# Antibody Fv variants against an Armatimonadota NIL domain-containing protein

The target was a NIL domain-containing protein from Armatimonadota.

Target sequence: MALERYTLTFNTLMRNQPILYNLGKKYRLIVTLEKANLSDEAGWVQVAFNGDPDEIQRAVADLNTMGVFVTPIELAPIS

Starting Fv, numbered sequentially along each chain: VH: QITLKESGPTLVKPTQTLTLTCTVSGFSVADHYVHWIRQPPGKALEWLGVILRHGAVRYNAAFMSRLTITKDNSKNQVVLTMNNMDPVDTATYYCARLNTLTGYLMYWGQGTLVTVSS VL: DIQMTQSPSSLSASVGDRVTITCKASQDIYNNLAWYQQKPGKAPKLLIYDATNRATGVPDRFSGSGYGTDFTFTISSLQPEDIATYFCQQALITPYTFGQGTKLEIK

In silico complex, binder last:
């Protein structure tokens, strides 16, 4: 099992989709929202994905196809 | 003490493949990400890519067709391979690591100049 | 990719002068900006992270400000050892991108 953190950035008009909820439903991952900086339909969030590395990569690929920019981040874990 | 050191050839001919090794100490490449960045003489730094703890990679799209980053956890090494080198690829190549408290690149190797010429 | 445009490209100043360098991002990067110092033949040294925070061991004369797309780096009183190239980096979206640098010289 792995724990990987990402910044997800929304640069375009996004639909009101529960993106993080849908990922947790579709993939065998625990998705944790750790930080957010959002206004209207733009901004960024920091998330942690906990699960199998292959599942994490599939989720990242899915986010990319939605037009979400996915940046790997390495920050000290919290709780 | 966290250190990174780049090693490999300093002269490469056009069309050849460059292989550079980043040897680290003071941390394990199994536990941290390692980035590759290059700097052409007199020009801006260019981020090449990153390898994550579990071996997943992210590449700069401008280089991804000829760029491979791999690692060997037992040797505490990260390897950059770049195919089809051209004189415009002449640059100082760095491996680097983030500070995990801030999330910004803080620990850099000394760099190795690679010249691509006939 | 996010473009980082720095101004000026070179600057000459006297010891004790206040020096200001600017950096503009092609899109909103919020506070996700770093400033580096690079001396000839050396790796970059991180000075400022998150636009405004000094890295450990960085003297108080170095500071950063800005949010969004427009950022400023300031040396309040230039010292002889501050001769270097300075550049910004955005850290919001990969690929990380860097300003072209400002070469700082002492008159």
């Amino acid at each position: 099992m792995a724990l990987e953190r990402y910044t997800l950035t929304f640069n375009t008009l996004m639909r009101n989709q529960p993106i993080l909820y849908n990922l947790g439903k579709k993939y065998r991952l625990i998705v944790t929202l750790e930080k957010a900086n959002l206004s209207d339909e733009a901004g960024w969030v920091q998330v942690a994905f906990n699960g199998d590395p292959d599942e994490i990569q599939r989720a990242v690929a899915d986010l990319n196809t939605m037009g979400v920019f996915v940046t790997p981040i390495e920050l000290a874990p919290i709780s | 003490q966290i250190t990174l050191k780049e090693s490999g050839p300093t002269l490469v001919k056009p069309t050849q493949t460059l292989t550079l090794t980043c040897t680290v100490s003071g941390f394990s490449v199994a536990d941290h990400y390692v980035h590759w960045i290059r700097q052409p003489p007199g020009k801006a730094l260019e981020w090449l890519g990153v390898i994550l703890r579990h071996g997943a990679v992210r590449y700069n799209a401008a280089f991804m067709s000829r760029l491979t980053i791999t690692k060997d956890n037992s040797k505490n090494q990260v390897v950059l391979t770049m195919n089809n080198m051209d004189p415009v690829d002449t640059a100082t190549y760095y491996c680097a690591r983030l500070n995990t408290l801030t999330g910004y690149l803080m620990y850099w190797g000394q760099g190795t100049l690679v010249t691509v010429s006939s | 990719d996010i473009q980082m445009t720095q101004s000026p490209s070179s600057l000459s100043a006297s010891v004790g002068d206040r020096v200001t360098i600017t950096c503009k991002a092609s899109q909103d990067i919020y506070n996700n900006l770093a400033w580096y110092q690079q001396k000839p033949g050396k790796a970059p040294k991180l000075l400022i992270y998150d636009a405004t925070n000094r890295a450990t061991g960085v003297p108080d004369r170095f500071s950063g400000s800005g949010y969004g797309t427009d950022f400023t780096f300031t040396i309040s009183s230039l010292q002889p050892e501050d001769i270097a190239t300075y550049f910004c980096q955005q850290a919001l979206i990969t690929p990380y991108t860097f300003g072209q640098g400002t070469k700082l010289e002492i008159k």

All structures and binding outcomes here were predicted by computation, and none was measured.

## 1. Heavy Ala56Ser

In the starting design, the first template, heavy Ala56 in CDR-H2 only grazed target Gln57. According to the prediction, the Ala56Ser mutant bound about as well as the template, which was kept. The serine hydrogen-bonded to Gln57, but perhaps merely replaced bonds to water.

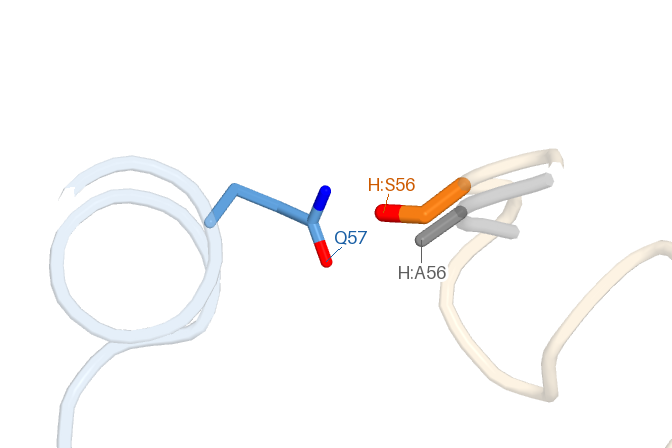
Heavy Ala56Ser beside target Gln57, with the old side chain gray, the new one orange and the target residue blue. These views use one predicted model apiece and draw its polar contacts as dashes; the description keeps to bonds found in a majority of the models.

## 2. Heavy Asp31Tyr

Heavy Asp31 in CDR-H1 made marginal contact with target Glu74. The change to tyrosine left an equally good predicted binder, and the template stayed. The ring scarcely reached Glu74 either, suggesting a peripheral position.

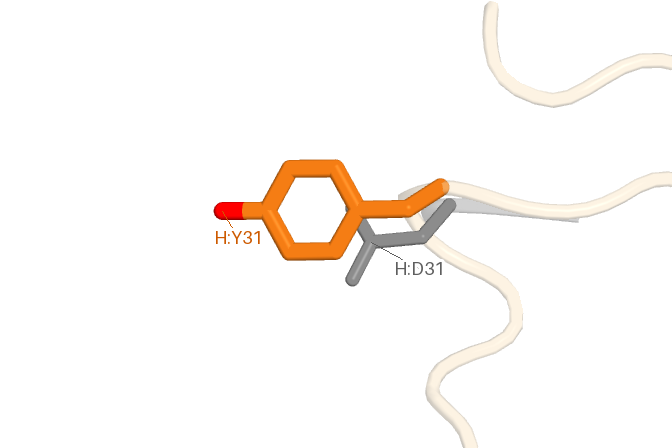
Heavy Asp31Tyr, with no target residue near enough to draw.

## 3. Heavy Thr100Ala and light Asn32Tyr

Heavy Thr100 in CDR-H3 lay against target Glu74 and Leu75 and shared a backbone hydrogen bond with Ala76. Light Asn32 in CDR-L1 brushed target Trp44. With both changes in place, the Fv was expected to bind far worse and was set aside. No reliable pose emerged, so lost threonine packing could not be distinguished from a poorly fitting tyrosine.

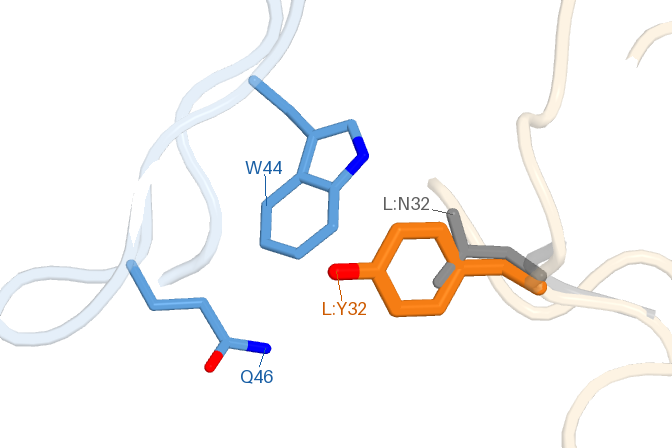
Light Asn32Tyr laid onto the template's pose, near target Trp44 and Gln46.

## 4. Heavy His32Asn and heavy Asn99Arg

Heavy His32 in CDR-H1 rested on target Glu74 and hydrogen-bonded to it, while heavy Asn99 in CDR-H3 hardly reached it. The prediction had this mutant binding worse than the template, which stood. Arginine might have been expected to suit the glutamate, but the complex was too uncertain for contacts to explain the loss.

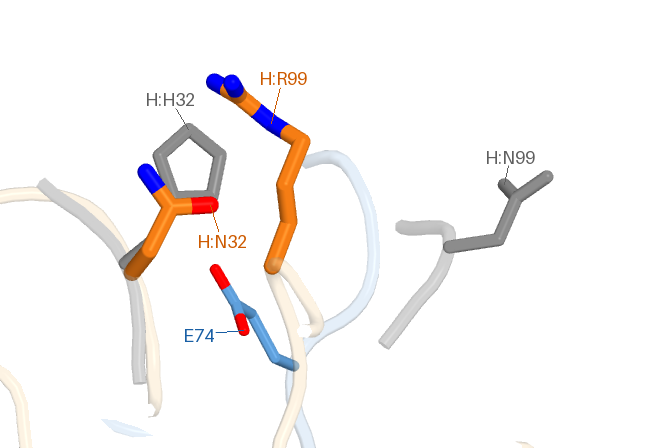
Heavy Asn99Arg and His32Asn laid onto the template's pose, near target Glu74.

## 5. Heavy Arg53Tyr and heavy Ala56Leu

In CDR-H2, heavy Arg53 formed a salt bridge with target Glu4 and a hydrogen bond to the Leu3 backbone, while heavy Ala56 skimmed target Gln57. The pair left predicted binding about level and was not adopted. The tyrosine made neither polar contact, and heavy Tyr33 lost its hydrogen bond to target Glu4. The leucine packed against target Gln57, possibly compensating.

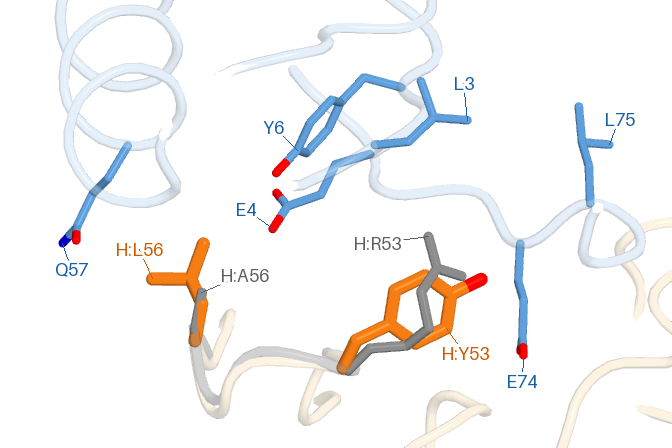
Heavy Arg53Tyr and Ala56Leu with target Leu3, Glu4, Gln57 and Glu74.

## 6. Heavy Arg58Gly and light Asn32Phe

Heavy Arg58 in CDR-H2 hydrogen-bonded to the backbone of target Val70 and leaned on Pro72. Light Asn32 scarcely met target Trp44. With these changes, modelled binding was far better, and the mutant became the template. The glycine held no steady contact, but the phenylalanine packed against Trp44. That aromatic pairing was the likelier source of the gain, though this mutant did not isolate it.

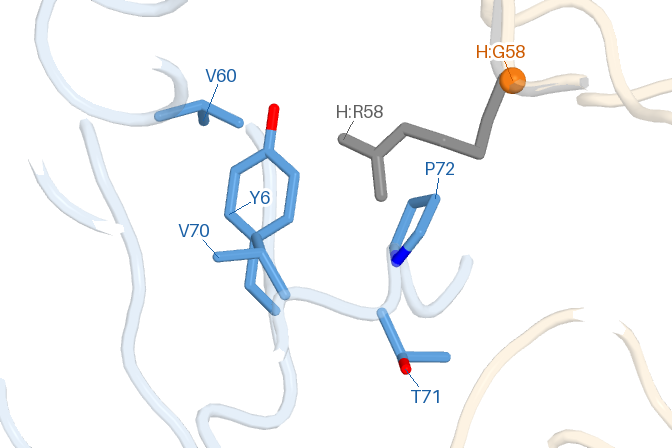
Heavy Arg58Gly near target Val70, Thr71 and Pro72.

## 7. Heavy His54Gln and heavy Thr100Tyr

In the new template, heavy His54 in CDR-H2 sat against target Pro53, and heavy Thr100 against target Glu74, Leu75 and Ala76. By the prediction, the mutant bound worse, so it was dropped. The glutamine left Pro53 and only grazed target Glu4, while the tyrosine traded Glu74 for target Pro77. Either loss of packing could have been responsible.

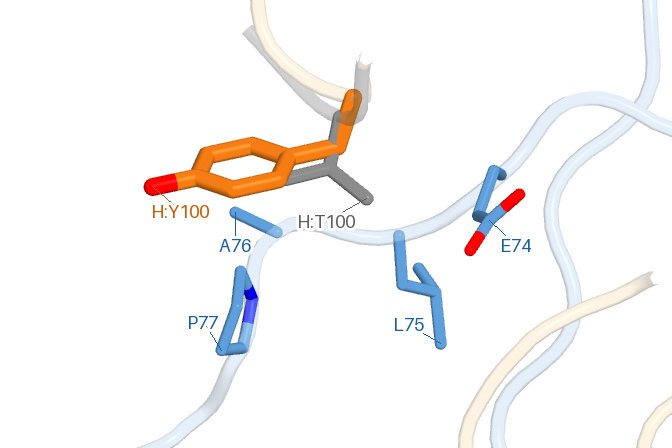
Heavy Thr100Tyr along target Glu74, Leu75, Ala76 and Pro77.

## 8. Heavy Tyr33Lys and heavy Arg97Lys

Heavy Tyr33 in CDR-H1 covered target Pro72, Ile73 and Glu74, hydrogen-bonding to Glu4 and the Ile73 backbone. Heavy Arg97 in CDR-H3 touched target Glu74 lightly. The lysines left a far weaker predicted binder and were discarded. No dependable pose showed why, although a flexible lysine was probably a poor substitute for the broad ring.

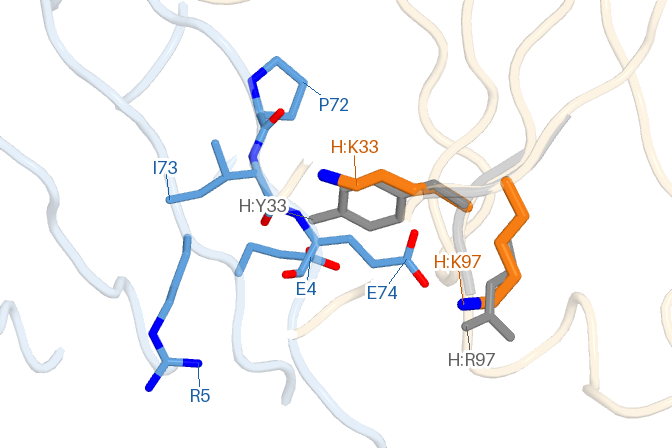
Heavy Tyr33Lys and Arg97Lys laid onto the template's pose, near target Glu4, Pro72, Ile73 and Glu74.

## 9. Heavy Gly58Arg and light Thr94Leu

Heavy Gly58 had no lasting target contact, and light Thr94 in CDR-L3 hydrogen-bonded through its backbone to target Thr71. With arginine restored and leucine added, the Fv was predicted to bind better and became the template. The arginine regained its bond to the target Val70 backbone, while the leucine settled against target Thr71 and Pro72. Light Phe32 also reached target Thr7. Either change could have supplied the gain.

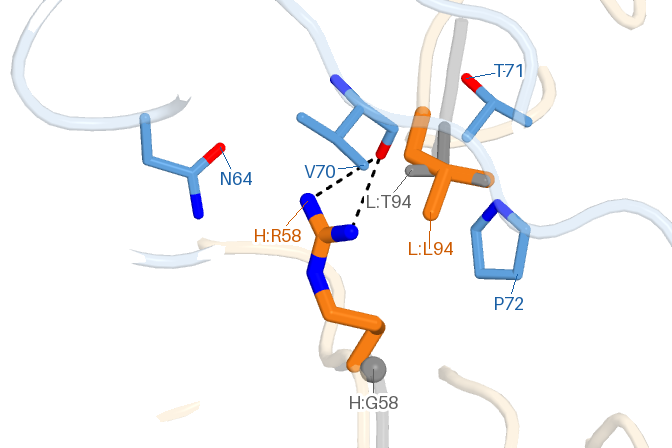
Light Thr94Leu and heavy Gly58Arg with target Asn64, Val70, Thr71 and Pro72.

## 10. Light Phe32Thr

Light Phe32 packed against target Thr7 and Trp44. According to the prediction, the threonine mutant bound far worse than the template, so phenylalanine stayed. The short, polar side chain kept no steady contact. This single change supported the inference that the ring had driven the gain in mutant 6.

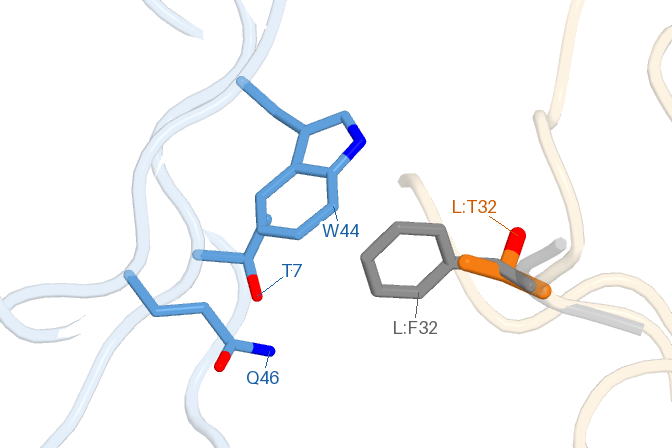
Light Phe32Thr facing target Thr7, Trp44 and Gln46.

## 11. Heavy Asp31Met and heavy Arg53Lys

Heavy Asp31 grazed target Glu74, while heavy Arg53 lay against target Glu4, salt-bridged to it and bonded to the Leu3 backbone. The changes left a weaker predicted binder and were not kept. The methionine stayed peripheral, and the lysine only brushed Leu3. Heavy Tyr33 lost its bond to target Glu4, and light Phe32 its packing against target Thr7. Charge alone apparently could not replace arginine, and unlike in mutant 5, no new packing offset the loss.

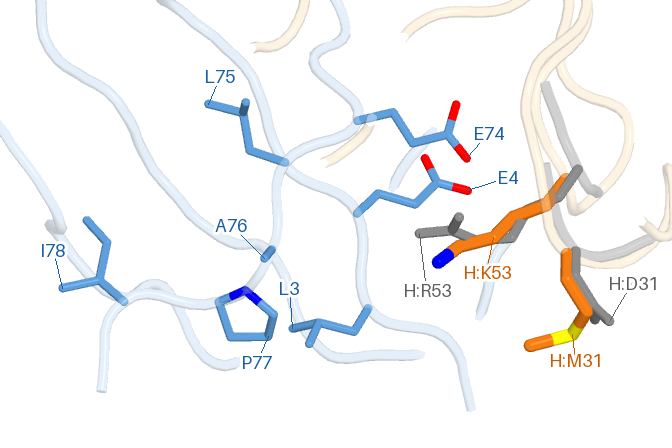
Heavy Arg53Lys and Asp31Met with target Leu3, Glu4 and Glu74 through Ile78.

## 12. Heavy His32Arg and light Ile93Leu

Heavy His32 packed against and hydrogen-bonded to target Glu74, and light Ile93 in CDR-L3 rested on target Thr9 and Phe69. With both replaced, expected binding was much the same, and the template stood. The leucine kept the isoleucine's contacts, whereas the arginine hardly met Glu74. Heavy Thr100, light Phe32 and light Leu92 lost packing against target Glu74, Thr7 and Trp44, respectively. The contacts did not explain why this cost so little.

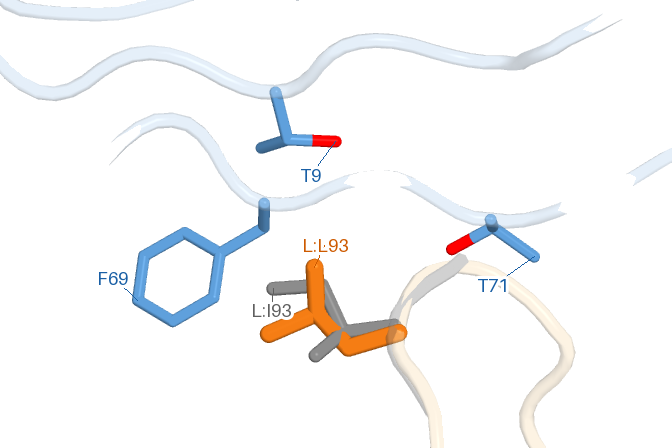
Light Ile93Leu with target Thr9, Phe69 and Thr71.

## 13. Heavy Tyr33Phe and light Tyr30Asn

Heavy Tyr33 hydrogen-bonded to target Glu4 and covered Pro72 through Glu74. Light Tyr30 in CDR-L1 lay against target Asn37 and Trp44. The prediction put this mutant far below the template, and it was dropped. The phenylalanine kept the packing but lacked the hydroxyl for Glu4. The asparagine bonded to Asn37 but left Trp44, while light Tyr67 lost its bond to target Asn37 and light Phe32 its packing against target Thr7. Since mutant 5 had tolerated losing the Glu4 bond, the light-chain losses may have mattered more.

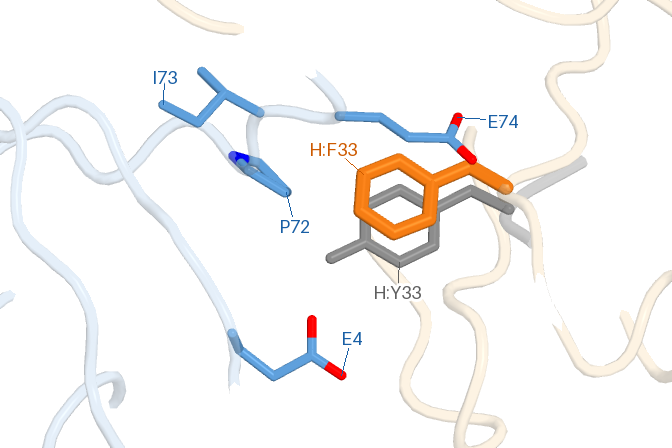
Heavy Tyr33Phe with target Glu4, Pro72, Ile73 and Glu74.

## 14. Heavy Thr100Val and light Ala91Gly

Heavy Thr100 contacted target Glu74 and Ala76, and light Ala91 in CDR-L3 skimmed target Thr71. The changes left a comparable predicted binder and were not carried forward. The valine kept the packing and added target Leu75, the glycine remained marginal, and light Tyr96 gained packing against target Thr71. Threonine's shape seemed more important than its hydroxyl.

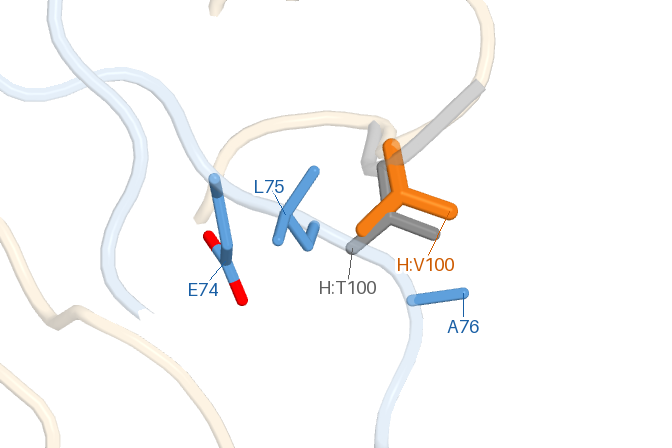
Heavy Thr100Val with target Glu74, Leu75 and Ala76.

## 15. Heavy Leu101Glu

Heavy Leu101 in CDR-H3 made no consistent target contact. With glutamate there, computed binding was about the same, and the template was retained. The glutamate did not engage the target either, which probably explained the tolerance for its charge.

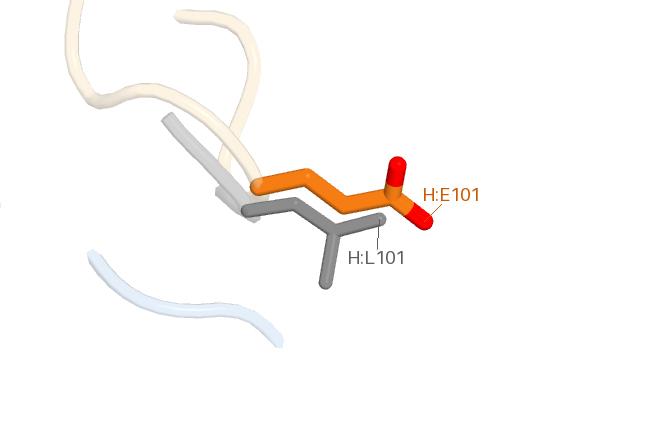
Heavy Leu101Glu, with no target residue close enough to show.

## 16. Heavy Leu98Ala

Heavy Leu98 in CDR-H3 packed against target Glu74. According to the prediction, the alanine mutant bound better, and it became the template. The alanine only grazed Glu74. Removing hydrophobic bulk beside a carboxylate may have eased crowding or admitted water, though no new contact accounted for the gain.

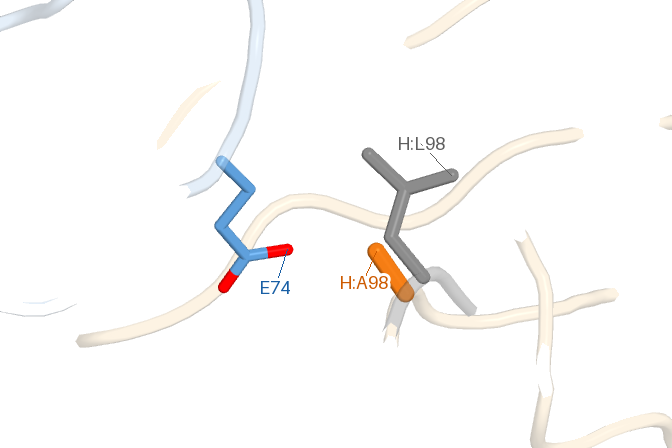
Heavy Leu98Ala beside target Glu74.

## 17. Heavy Tyr33Arg and heavy His54Asn

Heavy Tyr33 packed against target Glu4, Pro72 and Glu74 and hydrogen-bonded to both glutamates. Heavy His54 rested on target Ala2 and Pro53. The pair left a far weaker predicted binder and was rejected. The arginine salt-bridged to target Glu4, bonded to the Ile73 backbone and still met Pro72 and Glu74, while the asparagine lost the histidine's packing. New polar contacts apparently could not make up for the rings, though neither change was tested alone.

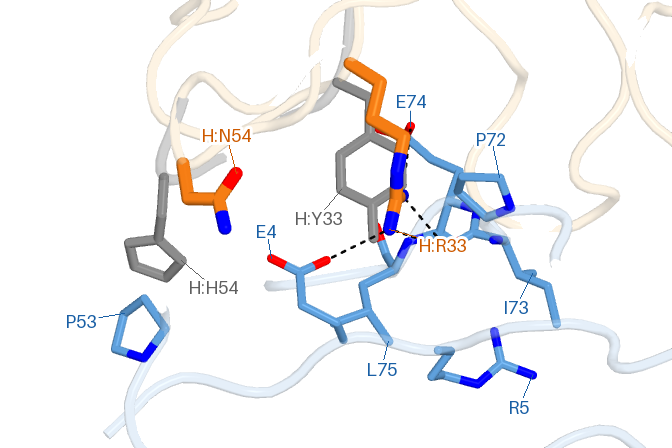
Heavy Tyr33Arg and His54Asn with target Glu4, Pro53, Pro72, Ile73 and Glu74.

## The final design and what the target favored

Mutant 16 was the best overall, with a confidently modelled interface and far better predicted binding than the start. It carried light Asn32Phe, light Thr94Leu and heavy Leu98Ala.

Final Fv: VH: QITLKESGPTLVKPTQTLTLTCTVSGFSVADHYVHWIRQPPGKALEWLGVILRHGAVRYNAAFMSRLTITKDNSKNQVVLTMNNMDPVDTATYYCARANTLTGYLMYWGQGTLVTVSS VL: DIQMTQSPSSLSASVGDRVTITCKASQDIYNFLAWYQQKPGKAPKLLIYDATNRATGVPDRFSGSGYGTDFTFTISSLQPEDIATYFCQQALILPYTFGQGTKLEIK

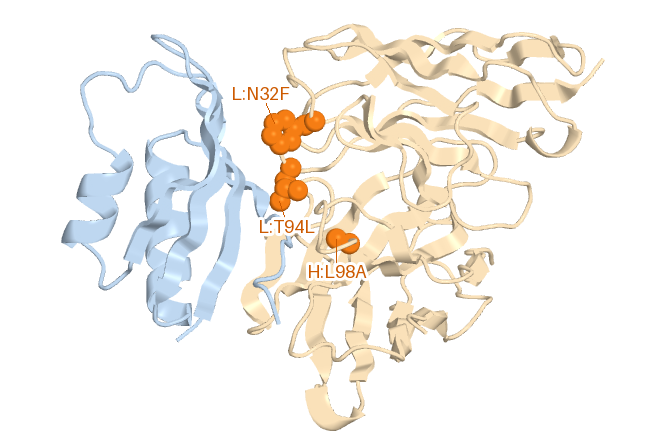
The final complex, with the target pale blue, the binder pale orange and side chains that differ from the start as orange spheres.

On the light chain, the predictions favored aromatic and aliphatic packing across the target's strands. The clearest case was light Phe32 against target Trp44 and Thr7, with light Tyr30 also on Trp44. Light Leu92, Ile93 and Leu94 covered target Thr9, Phe69, Thr71 and Pro72, and leucine also served at light 93.

On the heavy chain, they favored Tyr33 across target Glu4, Pro72 and Glu74, and a small side chain at heavy 98. Less firmly, they supported heavy Arg53 at target Glu4, heavy His54 at target Pro53, heavy Arg58 at the target Val70 backbone, and a compact, branched threonine or valine at heavy 100. Single changes at heavy 31, 56 and 101 made little difference.

The predictions argued against a small polar residue at light 32. They also disfavored replacing the rings at heavy 33, heavy 54 or light 30 with charged or amide side chains, although that evidence came only from paired changes.